Q: What is the target, and where does the binder sit?

A: It is a flagellar basal-body/hook protein C-terminal domain-containing protein from Pseudomonadota. The site runs along its helices, mixing hydrophobic and charged side chains. Every structure and binding outcome here is computed, not measured.

Q: Here is the target: MDLTTLNNVHSSSTAMSSAVKGAKKAEGDFAKSATDVVNTYAAAANVVSGADASPETIAAASDPISPLVNMKTSQRAYEASLKVISTVNEMEKEVLDIKA

And the starting 94-residue minibinder: DSKKKKRSKAIDKLEKDVKIFTKEADRILRRKLDILIRPLKDLKDPPPPPPPPPPPPPPPEDILPELEEVSNIIKILIKSLSKLTKKLVKLYND

The two are predicted to dock like this:
């Protein structure tokens, strides 16, 4: 293993750590946004069925688009983190194949 | 560095699993977007009449079963992404 390969492995470990943290954050953001979609649905169902038509419930149902956009954005952020991990994996695979 | 080779293979599998997750999430957003938005648009333009006699309650439109299905699918997606993320964290911490 030469110094260039060692430096690439070390830099890959740092990039992988950062991408793992990014994936965790994106997963949390996705779960939050998805929960907001479910809460918006529950509010709409309560208003339609007549179970709850309070101003707070109506307000909760009033913006269905932001949670959906946030879900999509979080999904893309997760994908971006995994693309970094995938790129690092491909570079490490090429190094291991050469050594083998 | 058999640990790095094992981690590399596990990352390849996670990448494939996330592609499947992404396709399912995109399918929901694309095919179900109208279902999620249309009932809420009707809510934004509500008929405000307080009816004096109690009419028979209108049956809930087909909206409620579709929204409930989407809610269940979203809960499954949250769990799936959480499981994938837990596997990723365990691989990194190993």
């Amino acid at each position: 293993m030469d110094l260039t390969t060692l430096n690439n492995v070390h830099s890959s470990s740092t990039a992988m750590s950062s991408a793992v943290k990014g994936a965790k954050k994106a997963e949390g953001d996705f779960a939050k946004s998805a929960t907001d979609v479910v809460n918006t649905y529950a509010a709409a169902a309560n208003v339609v069925s007549g179970a709850d038509a309070s101003p707070e419930t109506i307000a909760a149902a009033s913006d269905p688009i932001s949670p959906l956009v946030n879900m999509k954005t979080s999904q893309r952020a997760y994908e971006a983190s995994l693309k970094v991990i995938s790129t690092v994996n491909e570079m490490e695979k090429e190094v291991l194949d050469i050594k083998a | 560095d058999s640990k790095k080779k094992k981690r590399s293979k596990a990352i390849d599998k996670l990448e494939k699993d996330v592609k499947i997750f992404t396709k399912e999430a995109d399918r929901i957003l694309r095919r179900k977007l109208d279902i999620l938005i249309r009932p809420l648009k009707d809510l934004k333009d509500p008929p405000p009449p307080p009816p004096p006699p109690p009419p028979p309650p209108p049956p809930p439109e087909d909206i409620l079963p579709e929204l409930e299905e989407v809610s269940n699918i979203i809960k499954i997606l949250i769990k799936s992404l959480s499981k994938l993320t837990k596997k990723l964290v365990k691989l990194y911490n190993d």

Is S71→P with L77→V harmful or helpful to the complex?

A: Harmful, the predictions say. In binder helix 2, S71 grazes target V38 and L77 meets target F30. The variant cannot be placed reliably, so its contacts are unknown, but proline may disrupt the helix.

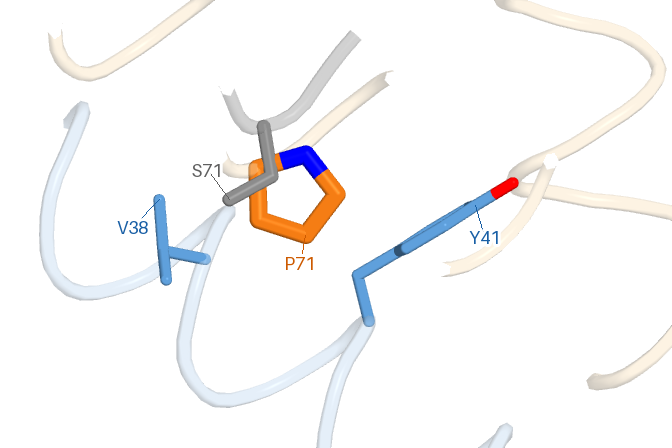
S71→P near target V38 and Y41, with the old side chain gray, the new orange and target residues blue. Only one of the repeated predictions is pictured each time, with dashes for its possible hydrogen bonds; some don't hold up in repeat predictions, and the text doesn't count them.

Q: Should I expect E15→S with D26→N to change binding?

A: Yes, for the worse, as modelled. In helix 1, E15 hydrogen-bonds to target S86, while D26 pairs with target K72 and hydrogen-bonds to target Q75. No dependable complex emerges, perhaps because serine lacks reach and asparagine lacks charge.

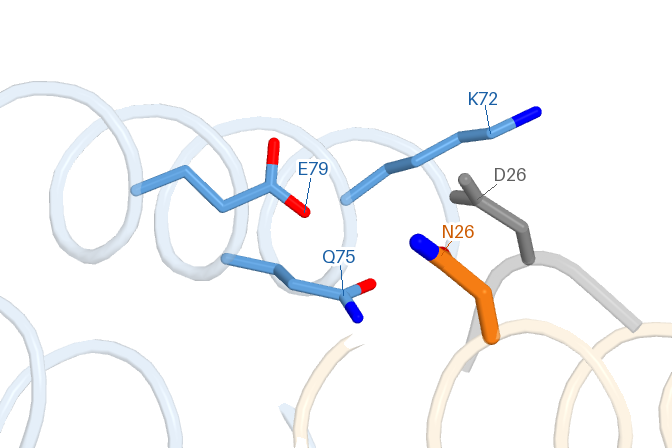
D26→N near target K72, Q75 and E79.

Q: Do S8→D and F21→L make a weaker binder?

A: Yes, predicted to be far weaker. In helix 1, S8 hydrogen-bonds to target N89 and F21 lies against target F30. The new arrangement is uncertain; either the added charge or the lost ring could matter.

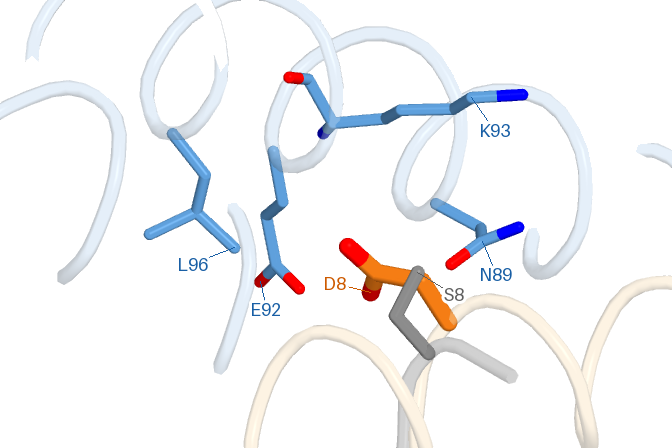
S8→D, overlaid on the earlier pose, near target N89, E92 and K93.

Q: Would it bind better or worse after D12→N, D26→Q and L67→W?

A: Worse, by prediction. Binder D12 has no steady partner, but replacing D26 removes the charge facing target K72, and tryptophan may crowd target Y41, which L67 touches. The new contacts are unresolved.

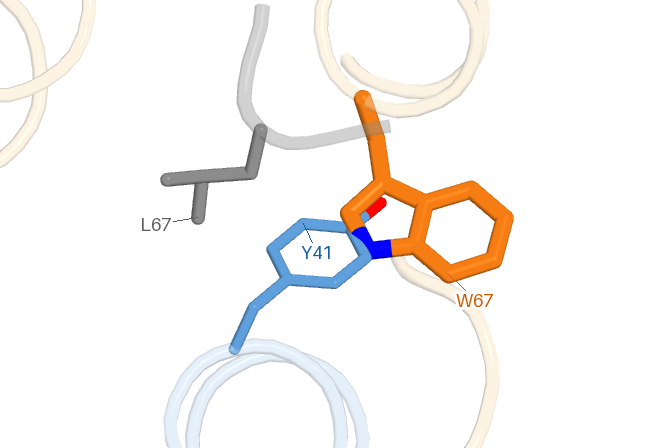
L67→W, overlaid on the earlier pose, near target Y41.

Q: Can E68→D with L88→Y out-bind the running best?

A: No, it is expected to fall far short. In helix 2, E68 makes no lasting contact, while L88 rests on target I85. Tyrosine may be too bulky there, though no trustworthy structure shows this.

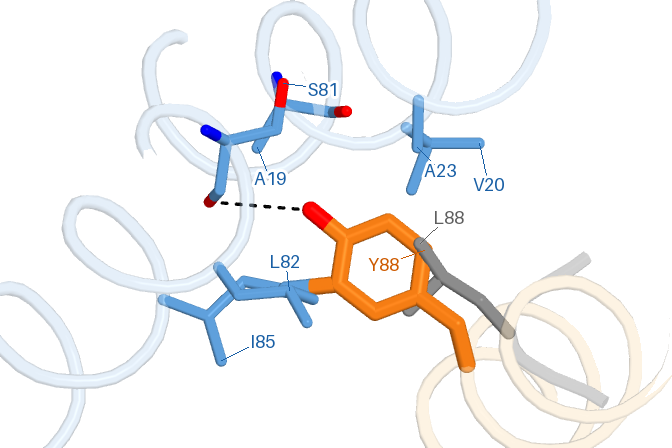
L88→Y near target V20, L82 and I85.

Q: Are I11→E, E15→D and L40→I harmful or helpful?

A: Very harmful, as computed. These helix 1 residues originally meet target I85, S86 and P64 respectively, among others. The variant finds no settled position; putting a charge against hydrophobic I85 is one plausible cause.

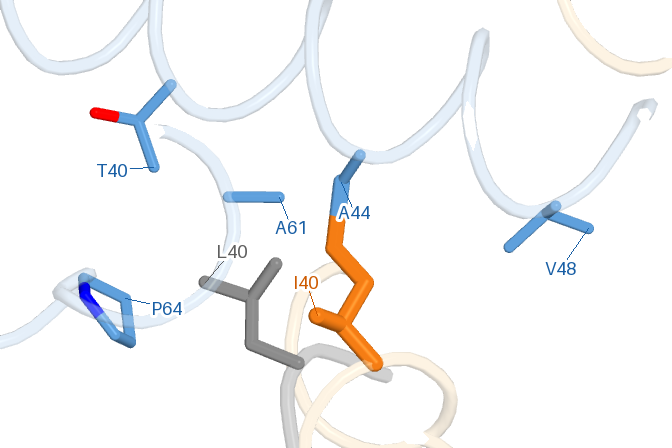
L40→I near target A44, A61 and P64.

Q: Should F21→W with S82→A leave binding intact, or change it?

A: Change it for the better, by prediction, making this the running best. W21 keeps target F30 and also reaches target Q75, plausibly through its larger ring. A82, like the serine, only brushes target E27. Binder D12 also gains a salt bridge to target K93.

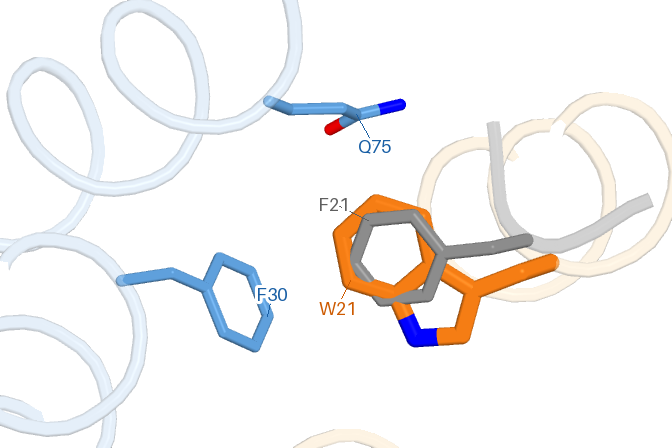
F21→W near target F30 and Q75.

Q: Do L36→F, L67→Q and L88→A weaken this binder?

A: Yes, modelled binding is weaker. F36 adds target V37, but polar Q67 replaces a leucine beside target Y41, and little A88 loses target I85. Thinner hydrophobic packing along helix 2 may be responsible.

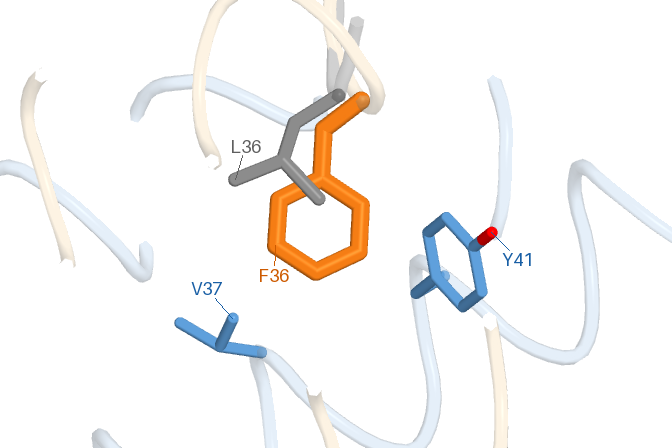
L36→F near target V37 and Y41.

Q: Is binding better or worse after D1→N and L29→E?

A: Better, in the prediction, and both carry forward. Binder position 1 stays free. In helix 1, L29 skims target L68 and M71, whereas E29 lightly touches target K72, suggesting charge attraction. Binder K32 also gains a backbone hydrogen bond with target Y41.

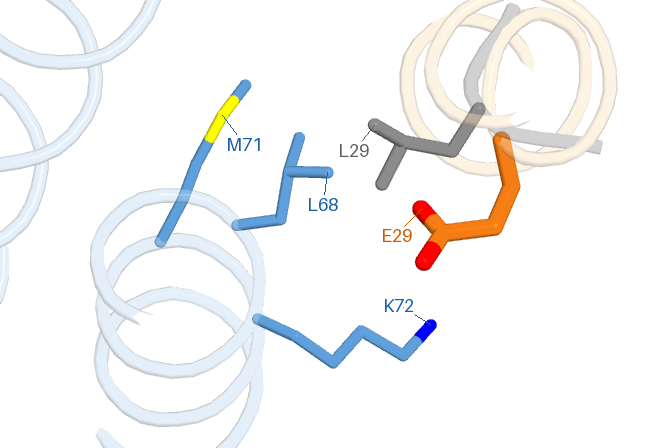
L29→E near target L68, M71 and K72.

Q: Can D26→K with K32→P beat the running best?

A: No, its computed binding falls short. K26 loses the salt bridge to target K72 and the hydrogen bond to target Q75. P32 still touches target Y41 but loses that hydrogen bond too, and may strain helix 1.

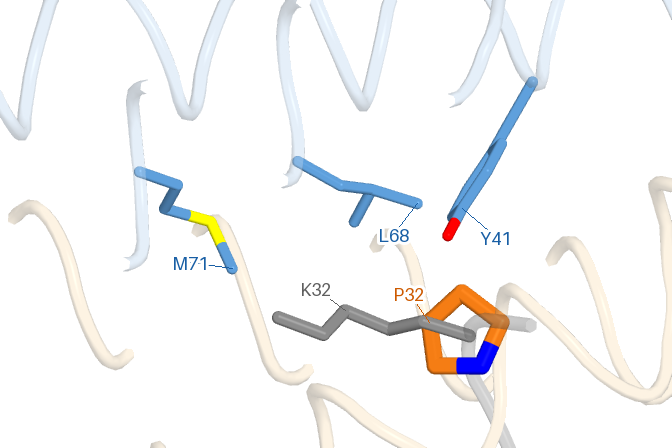
K32→P near target Y41, L68 and M71.

Q: Does L67→W with K75→F harm or help?

A: It is predicted to harm. W67 keeps target Y41 and trades target A45 for A42; F75 meets target V38 as the lysine does. Binder K32 loses target Y41 and L68, so the added bulk may disturb neighbouring contacts.

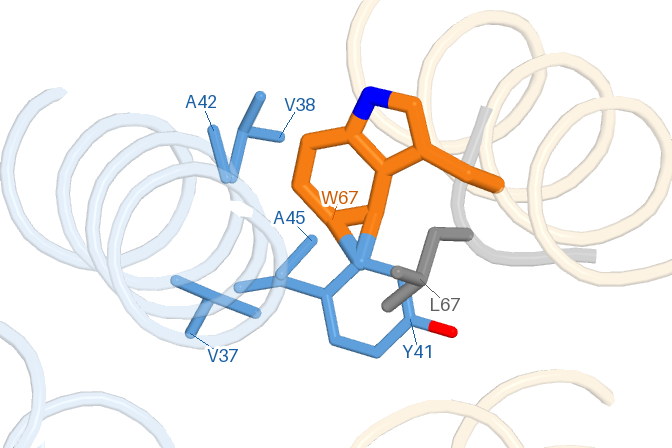
L67→W near target Y41, A42 and A45.

Q: Should I expect S8→T, K32→S and Y92→H to alter binding?

A: Yes, modelled binding improves, and all are kept. T8 adds packing with target N89, S32 with target Y41, and H92, near the binder's end, with target S17. Binder E29 now forms a salt bridge with target K72. No single substitution can take the credit.

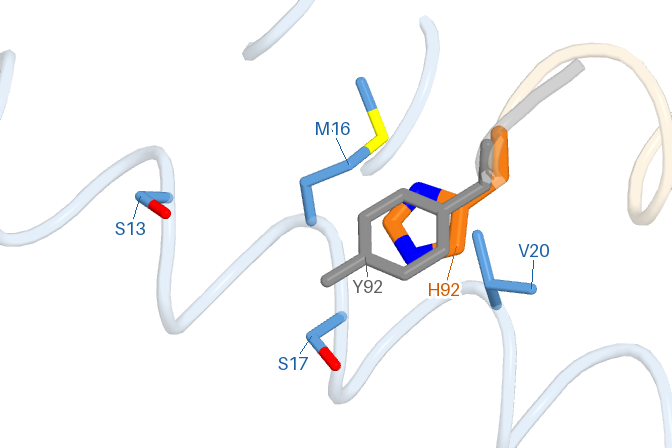
Y92→H near target M16, S17 and V20.

Q: Does K5→R with T85→E weaken binding?

A: Yes, greatly, by prediction. K5 hardly reaches target L96, but T85, in helix 2, sits against target K24 and E27 and hydrogen-bonds to target Y78. Glutamate might repel E27, though the variant's placement is unreliable.

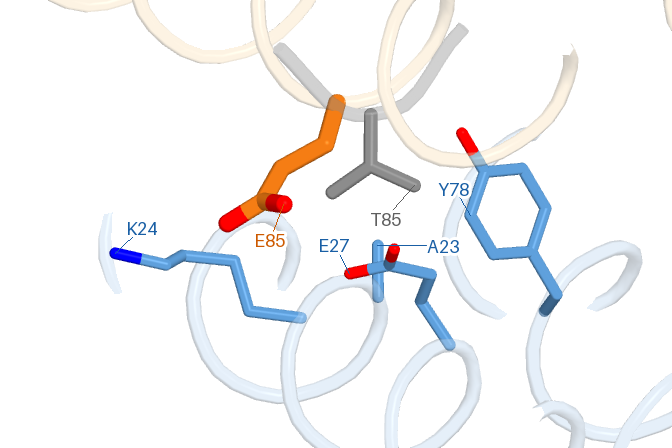
T85→E near target K24, E27 and Y78.

Q: Would it bind better or worse with S71→T, I78→L and L84→M?

A: Worse, the modelling suggests. Along helix 2, T71 keeps target V38, position 84 stays marginal to target Y78, and L78 trades target A34 for F30. Isoleucine may fit that alanine-lined patch better, but this step does not isolate it.

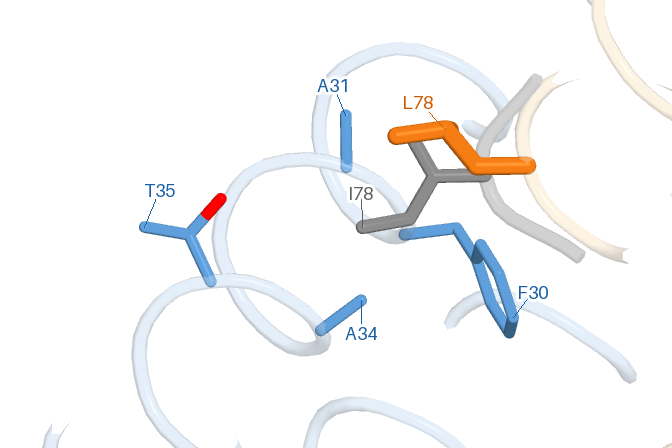
I78→L near target F30, A31 and A34.

Q: Can W21→F, T22→S and S32→E out-bind the running best?

A: No, the prediction is roughly a tie, so none is kept. F21 gives up target Q75, S22 preserves the hydrogen bond to target E79, and E32 keeps the backbone bond with target Y41 while adding target M71. Gains and losses may cancel.

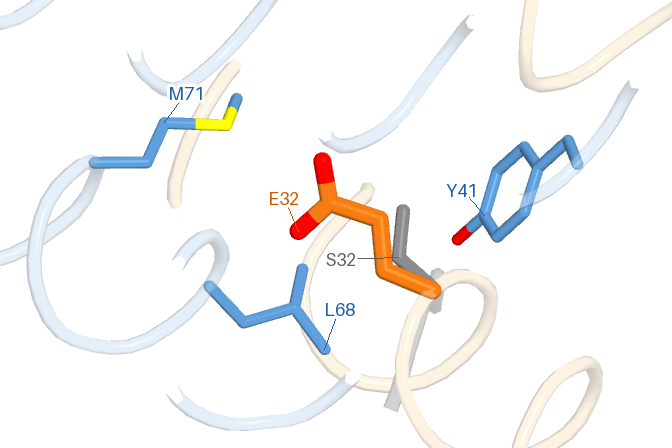
S32→E near target Y41, L68 and M71.

Q: Are L36→V, L40→Y and S71→I harmful or helpful?

A: Helpful, as computed, giving a new running best. V36 retains target Y41 and P64, and position 40 has no steady partner before or after. Position 71 shifts from target V38 to Y41 and A42, where a hydrophobic side chain plausibly fits well.

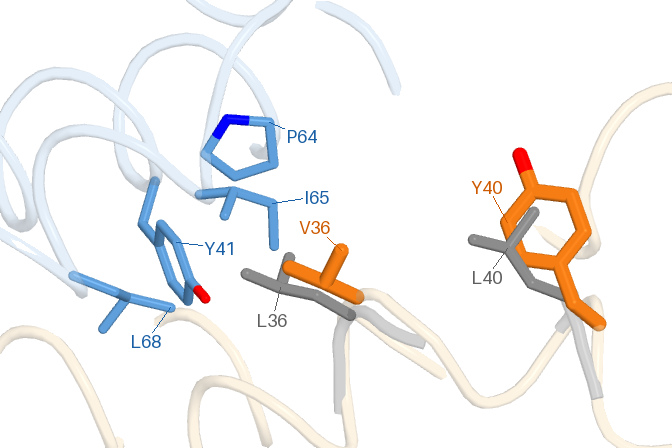
L36→V and L40→Y, with target Y41, P64 and L68.

Q: Do E29→R, L84→H and V89→F make a weaker binder?

A: Yes, it is expected to be weaker. R29 replaces the salt bridge to target K72 with a like charge, the likeliest cause. H84 remains peripheral to target Y78, and F89 adds target V20 to K24.

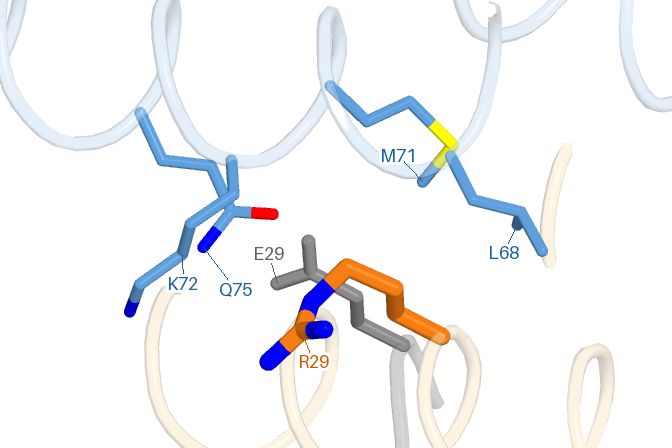
E29→R near target L68, M71 and K72.

Q: Is binding better or worse after D12→K, S32→D and L81→F?

A: Far worse, by prediction. K12 reverses the charge facing target K93, D32 puts an acid near target L68, and F81 may overfill leucine's place among target E27, F30 and Y78. Without a credible complex, the cause stays open.

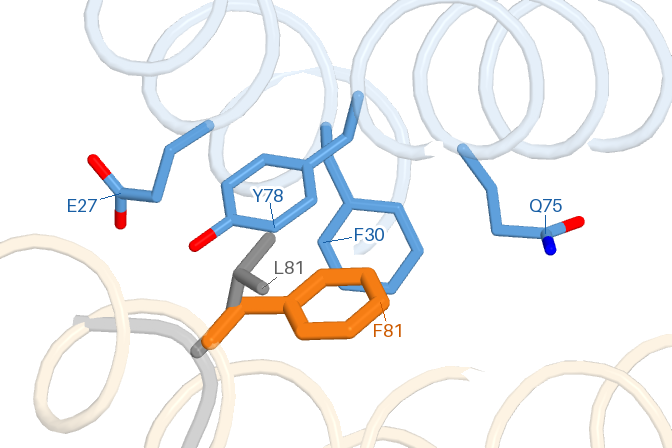
L81→F near target E27, F30 and Y78.

Q: Which design is best overall?

A: The one carrying D1→N, S8→T, F21→W, L29→E, K32→S, L36→V, L40→Y, S71→I, S82→A and Y92→H. It is predicted to bind far better than the start, with a confidently modelled interface.

Its sequence is: NSKKKKRTKAIDKLEKDVKIWTKEADRIERRSLDIVIRPYKDLKDPPPPPPPPPPPPPPPEDILPELEEVINIIKILIKSLAKLTKKLVKLHND

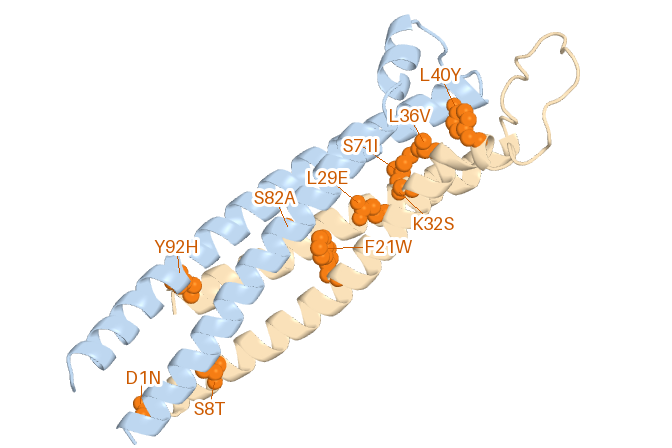
The final complex, target pale blue and binder pale orange, with side chains changed from the start as orange spheres.

Q: What does this target want from a binder?

A: The predictions favor an aliphatic face on helix 2: L67 and I71 against target Y41, I74 and I78 around target A34, L81 at target F30, and L88 at target V20 and I85. Within that face, T85 hydrogen-bonds to target Y78.

On helix 1, they favor an aromatic ring at 21 beside target F30, acids at 26 and 29 for target K72 and at 12 for target K93, and hydrogen-bonding residues at 8, 15 and 22.

They disfavor reversing those charges, helical prolines, acids at 11 or 85, and large rings at 67, 81 or 88. Since every step combines substitutions, these preferences remain inferences.